Client: What is the target, and where is the site?

Consultant: It is a 4-hydroxybenzoyl-CoA thioesterase from Alphaproteobacteria. The site spans several beta strands and nearby loops, including the N-terminus. Structures and outcomes here are all computed, with nothing measured at the bench.

Client: The target sequence is: MGILNHYSVQVDWGDCDPAGIVFYPNFYRWMDRGFWLLFESRSLTLEALKRRFGVFGGPLVDTSATFVSPARMGDELTVTSCIDDWSRKSFRLRHEFTCKDKEIASGFETRVWGVKKADGAIRAGIIPDEVKALFS

The starting nanobody is: DVQLQASGGGSVQAGGSLRLSCVASQNISRFSTVGWYRQVPGSQRERVALIMAGNPTYAGSVEGRFTISRDNAKNSIYLQMNNLKPEDSAVYYCRAQTRNQYWGQGTQVTVSS

Numbering is sequential along each chain, with no antibody scheme. What do G54W and N55F do in CDR2?

Consultant: The variant ranks far worse, with no reliable pose. Binder Gly54 only grazes target Met1, while Asn55 rests against target Met1 and Leu4 and hydrogen-bonds to the Gly2 backbone. The aromatic rings may crowd this corner, but their effects cannot be separated.

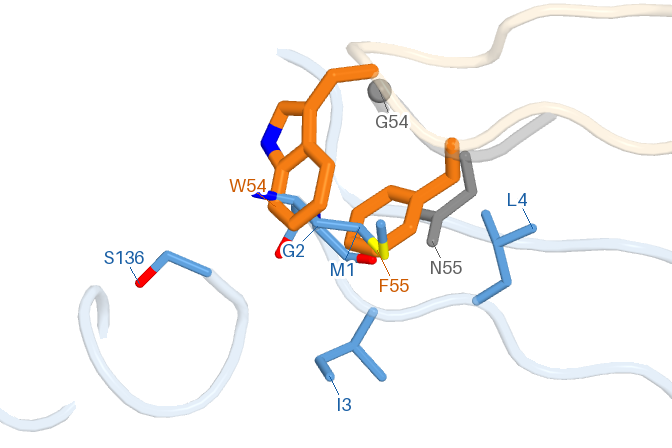
G54W and N55F overlaid on the earlier pose near Met1, Gly2 and Leu4, with old side chains gray, new ones orange and target residues blue. The close-ups each come from a single predicted structure, whose polar contacts are dashed; the description keeps to bonds found in a majority of the models.

Client: And A53K with R95K?

Consultant: Predicted binding is far worse, and the pose becomes uncertain. Binder Ala53 nestles against target Gly2 and Cys82, sharing a backbone hydrogen bond with Gly2. Arg95, in CDR3, forms salt bridges with target Glu96 and Glu103. Lysine could be too long at 53 or a poor substitute at 95.

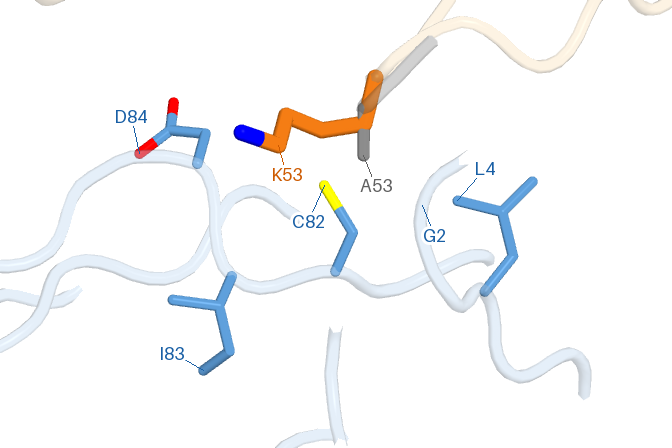
A53K beside target Gly2, Leu4 and Cys82.

Client: What about R95Y alone?

Consultant: It is a far poorer predicted binder, without a settled pose. Tyrosine cannot make salt bridges to those target glutamates, which suggests that binder Arg95 is an anchor.

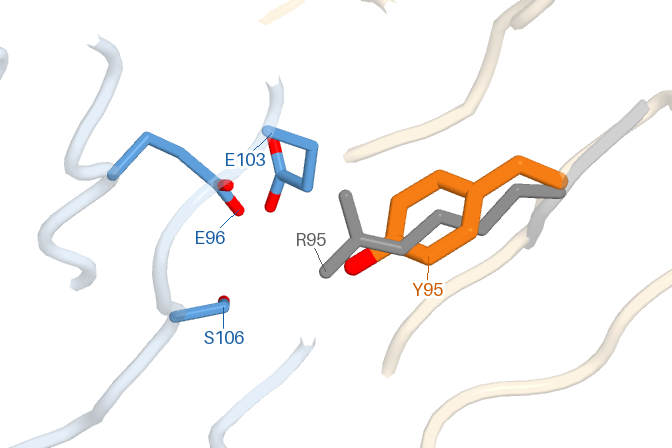
R95Y overlaid on the earlier pose near target Glu96 and Glu103.

Client: How do S32M and R99F fare?

Consultant: They rank far worse, leaving the binder's placement unclear. Ser32 in CDR1 hydrogen-bonds to target Asp84, while Arg99 in CDR3 pairs with target Asp62 and lies against Phe108. Both replacements are nonpolar, and either could be responsible.

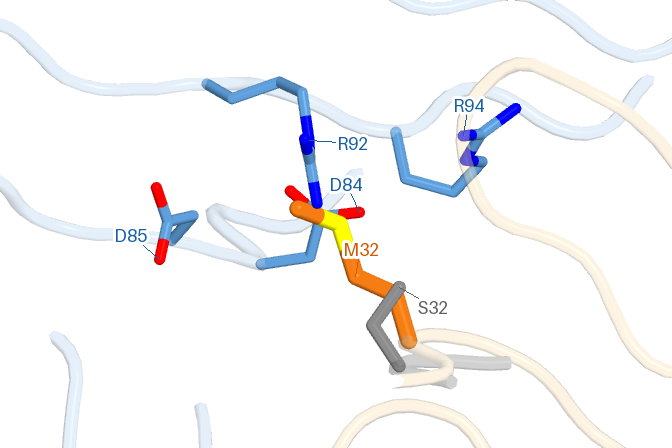
S32M overlaid on the earlier pose near target Asp84, Arg92 and Arg94.

Client: What happens with G54Y?

Consultant: The modelled interface deteriorates sharply, and no dependable pose emerges. Binder Gly54 hardly meets the target, so lost contacts do not explain this. The loop may need a backbone shape that glycine adopts easily.

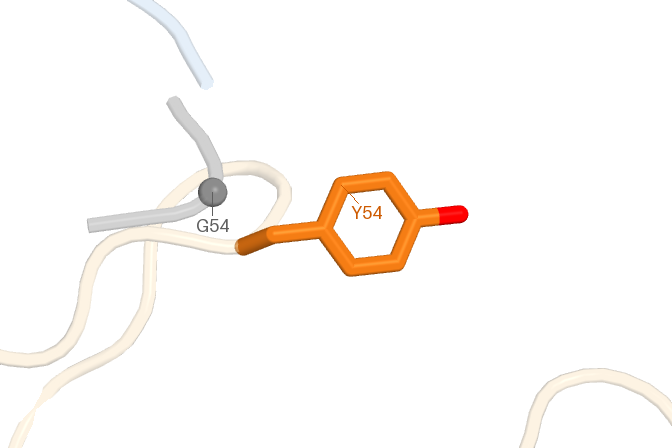
G54Y overlaid on the earlier pose, with no target residue close enough to draw.

Client: And S32Y with A59M?

Consultant: This is expected to be a much weaker binder, with an uncertain pose. The small binder residues Ser32 and Ala59 sit against target Asp84 and Asp101, respectively. Larger side chains may not fit at one or both places.

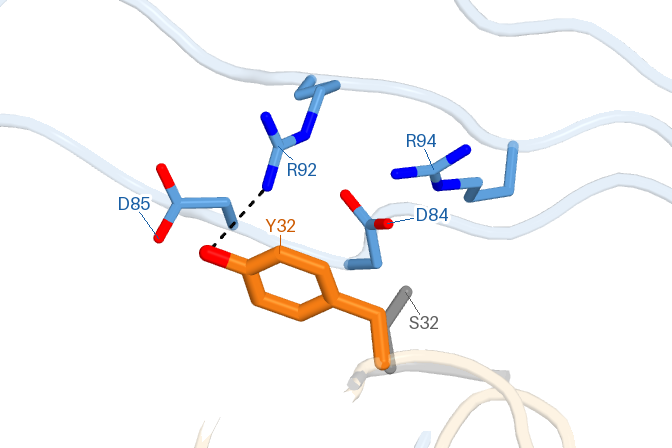
S32Y near target Asp84, Asp85 and Arg94.

Client: What do A53Q and N55L do?

Consultant: The pair ranks far worse and yields no trustworthy pose. Glutamine may overfill binder Ala53's space by target Cys82, and leucine cannot reproduce Asn55's side-chain hydrogen bonding. Neither effect is isolated.

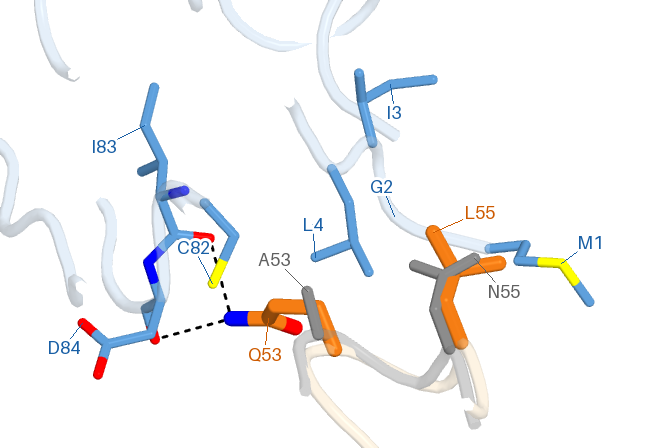
A53Q and N55L near target Gly2, Leu4 and Cys82.

Client: How about T33M with G54S?

Consultant: It is predicted to bind far worse, with the pose unresolved. Binder Thr33, in CDR1, only brushes target Arg94 and Glu96, and Gly54 is similarly peripheral, so the contacts offer little explanation.

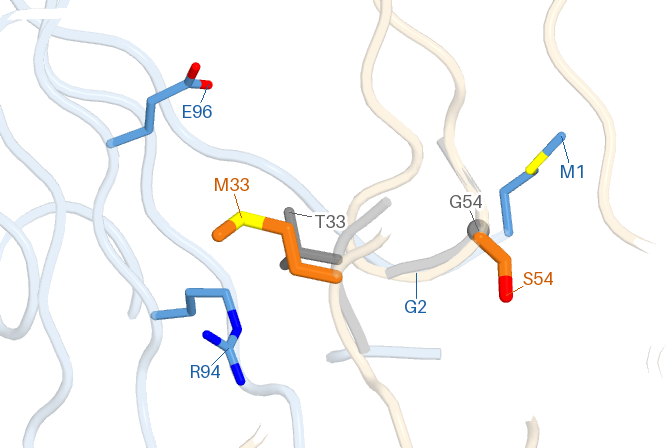
T33M and G54S with target Met1, Gly2, Arg94 and Glu96.

Client: What does R99H change?

Consultant: The ranking is about level, so the working design keeps Arg99. Histidine retains the packing on target Phe108 but loses the salt bridge to Asp62, which therefore seems dispensable. Binder Gln97 also shifts its hydrogen bond from target Ser106 to Glu96, possibly compensating.

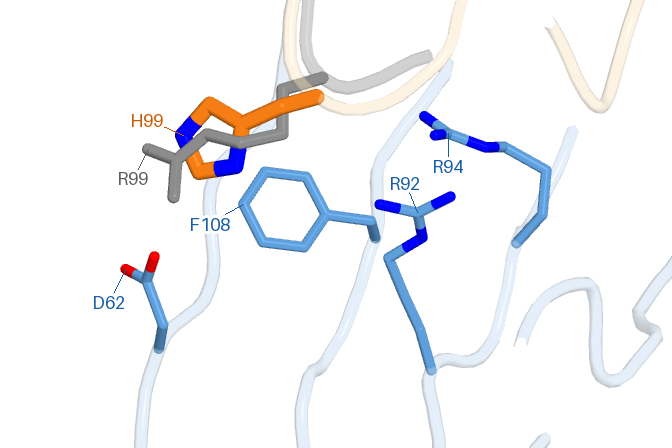
R99H near target Asp62 and Phe108.

Client: And Q97R, in CDR3?

Consultant: It ranks far worse, and no credible pose remains. Binder Gln97 lies against target Arg94 and hydrogen-bonds to Ser106. A long, positive side chain beside that target arginine plausibly brings repulsion or crowding.

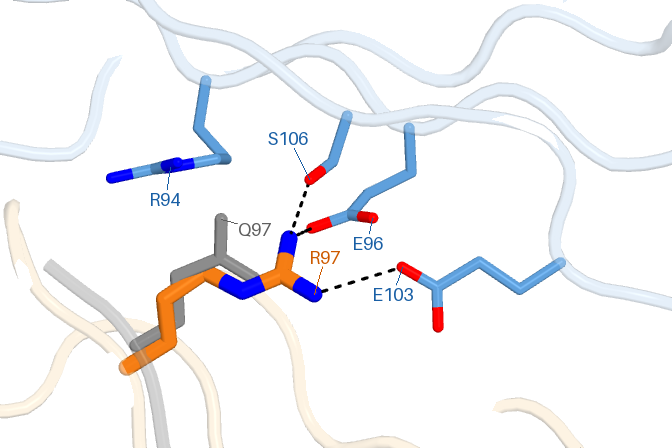
Q97R among target Arg94, Glu96 and Ser106.

Client: What about N55V?

Consultant: This is a far better predicted binder and becomes the working design. Valine gives up the hydrogen bond to the target Gly2 backbone and packs against Met1, Gly2 and Leu4. That largely nonpolar patch seems to suit a compact hydrophobic side chain.

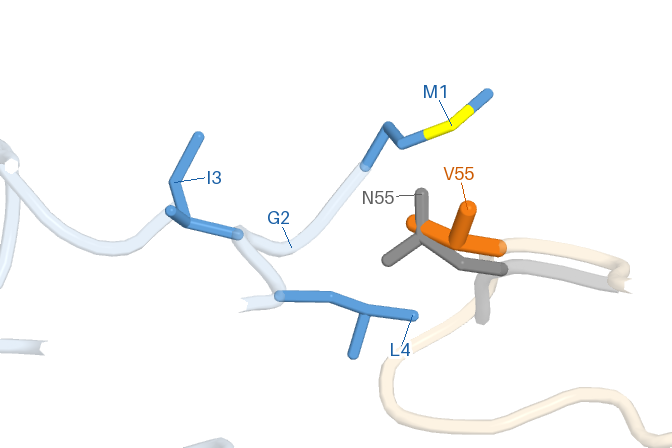
N55V against target Met1, Gly2 and Leu4.

Client: How do T33S and G54L fare on that background?

Consultant: Predicted binding becomes far worse, without a convincing pose. Neither original binder residue makes much contact with the target. Leucine may disturb the CDR2 loop, though the serine could also contribute.

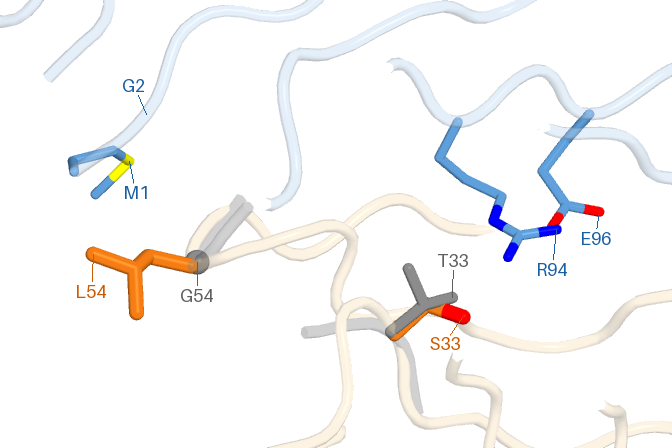
T33S and G54L overlaid on the earlier pose, with target Met1, Gly2, Arg94 and Glu96.

Client: And G54N with T57I?

Consultant: The modelled interface improves, and both edits are carried forward. In CDR2, Thr57 only skims target Leu4 and His6, whereas Ile57 packs on Leu4. Asn54, like glycine, just grazes target Met1. Elsewhere, binder Arg47 loses its salt bridge to target Asp101 and settles against Thr98, and binder Arg99 leaves target Arg92. The added hydrophobic packing is a plausible cause, but neither edit appears alone.

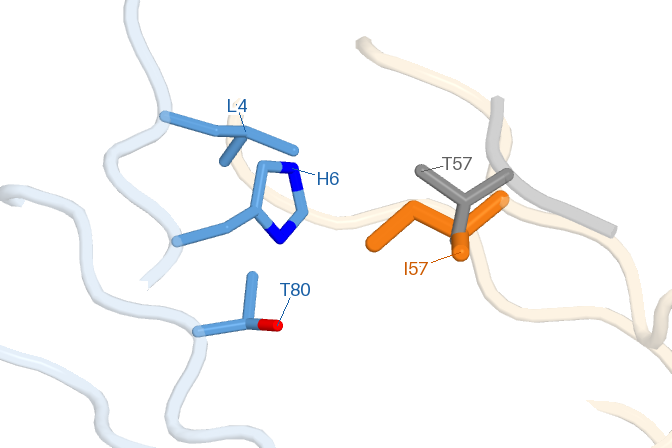
T57I near target Leu4, His6 and Thr80.

Client: What happens with R95Q?

Consultant: It ranks far worse than the working design. Gln95 holds no lasting target contact, so the salt bridges to Glu96 and Glu103 disappear, although binder Gln97 gains a hydrogen bond to target Arg94. Together with the tyrosine result, this suggests that position 95 needs its positive charge.

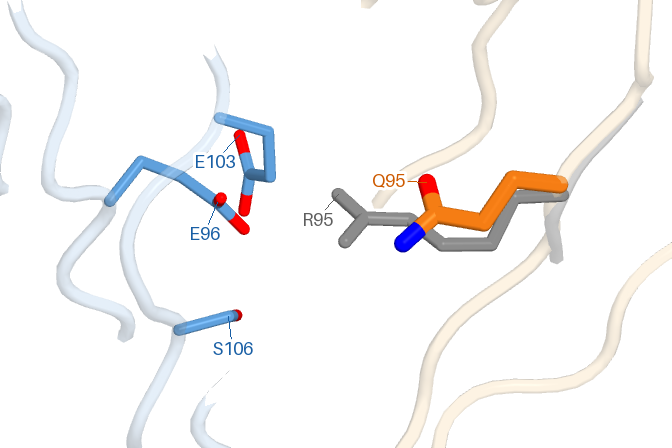
R95Q near target Glu96 and Glu103.

Client: What about Q97M?

Consultant: It is expected to be a stronger binder and becomes the working design. Methionine gives up the hydrogen bond to target Ser106 and only lightly touches Arg94, Glu96 and Ser106. Binder Arg99 regains its packing on target Arg92, while binder Leu50 loses its packing on target Glu96. These contacts do not clearly explain the gain.

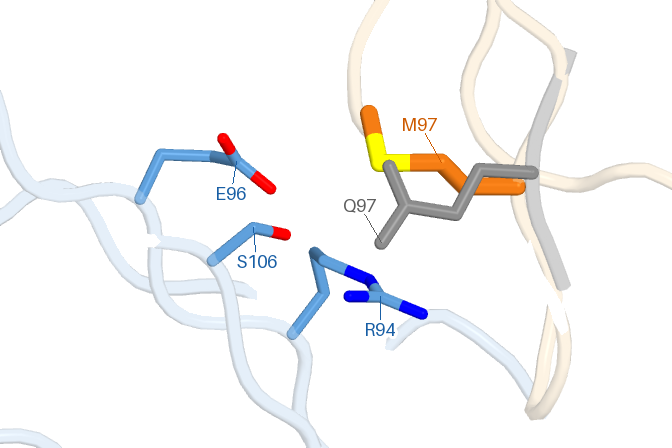
Q97M near target Arg94, Glu96 and Ser106.

Client: And N54V?

Consultant: The variant is predicted to bind far worse, with no secure pose. Binder Asn54 scarcely reaches target Met1, so loop shape is the likelier cause. Glycine and asparagine readily adopt turn conformations that most residues, especially branched valine, resist. That would fit every variant at this position.

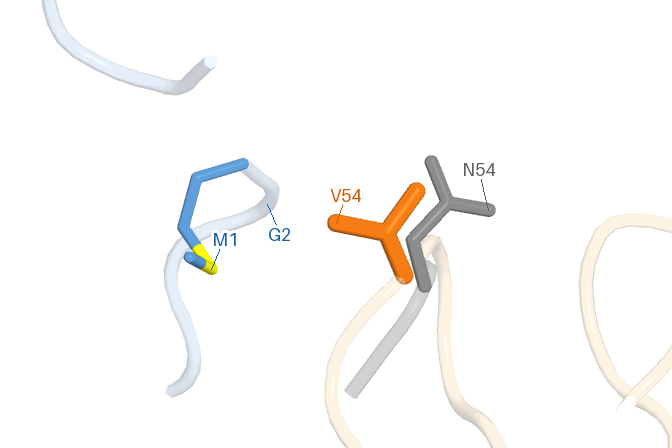
N54V near target Met1 and Gly2.

Client: What do V55H and I57S do?

Consultant: They rank far worse, so both are dropped. His55 touches target Met1 and Leu4 and restores the hydrogen bond to the Gly2 backbone, but no longer packs on Gly2. Ser57 loses hold of Leu4. In the framework, Gln44 leaves target Ser69, Arg45 loses its backbone hydrogen bond with target Glu103, and Glu46 moves away from the like-charged target Asp101. Reduced hydrophobic packing probably matters, though the two edits are not separated.

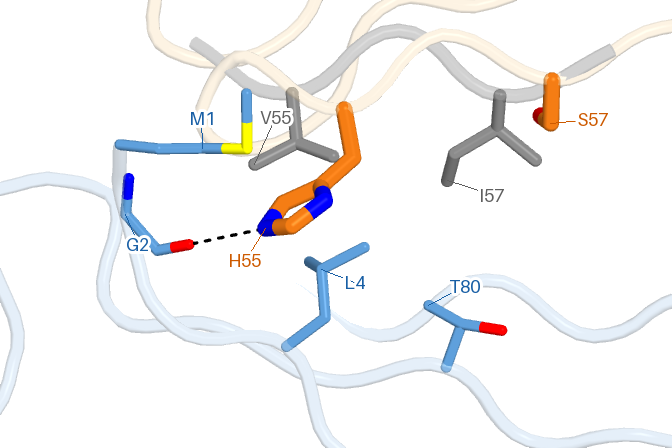
V55H and I57S near target Met1, Gly2 and Leu4.

Client: Which design is best overall?

Consultant: The one carrying G54N, N55V, T57I and Q97M. It ranks far better than the start, and its predicted interface is confident.

Its sequence is: DVQLQASGGGSVQAGGSLRLSCVASQNISRFSTVGWYRQVPGSQRERVALIMANVPIYAGSVEGRFTISRDNAKNSIYLQMNNLKPEDSAVYYCRAMTRNQYWGQGTQVTVSS

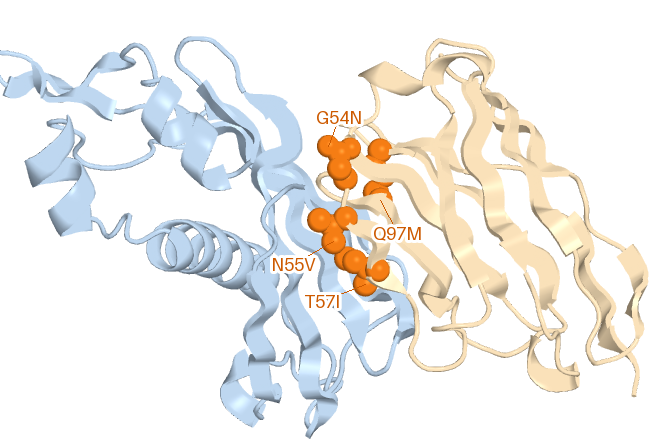
The final complex, with the target pale blue, the binder pale orange and the side chains that differ from the start as orange spheres.

Client: What does this target want from a binder?

Consultant: The predictions favor hydrophobic CDR2 side chains over the target's N-terminal patch: valine at 55 and, less certainly, isoleucine at 57. Binder Met52, never varied, spans target Leu4, Cys82 and neighboring strand residues, while the framework meets target Asp101 and Glu103.

In CDR3, they favor arginine at 95, paired with target Glu103, and neutral methionine at 97. Position 99 accepts arginine or histidine against target Phe108. Position 54 appears to need glycine or asparagine.

They argue against removing the charge at 95, placing arginine at 97, or putting aromatic or branched hydrophobic residues at 54. Keeping binder Ser32, Ala53 and Ala59 small also looks prudent, although that evidence comes only from paired edits.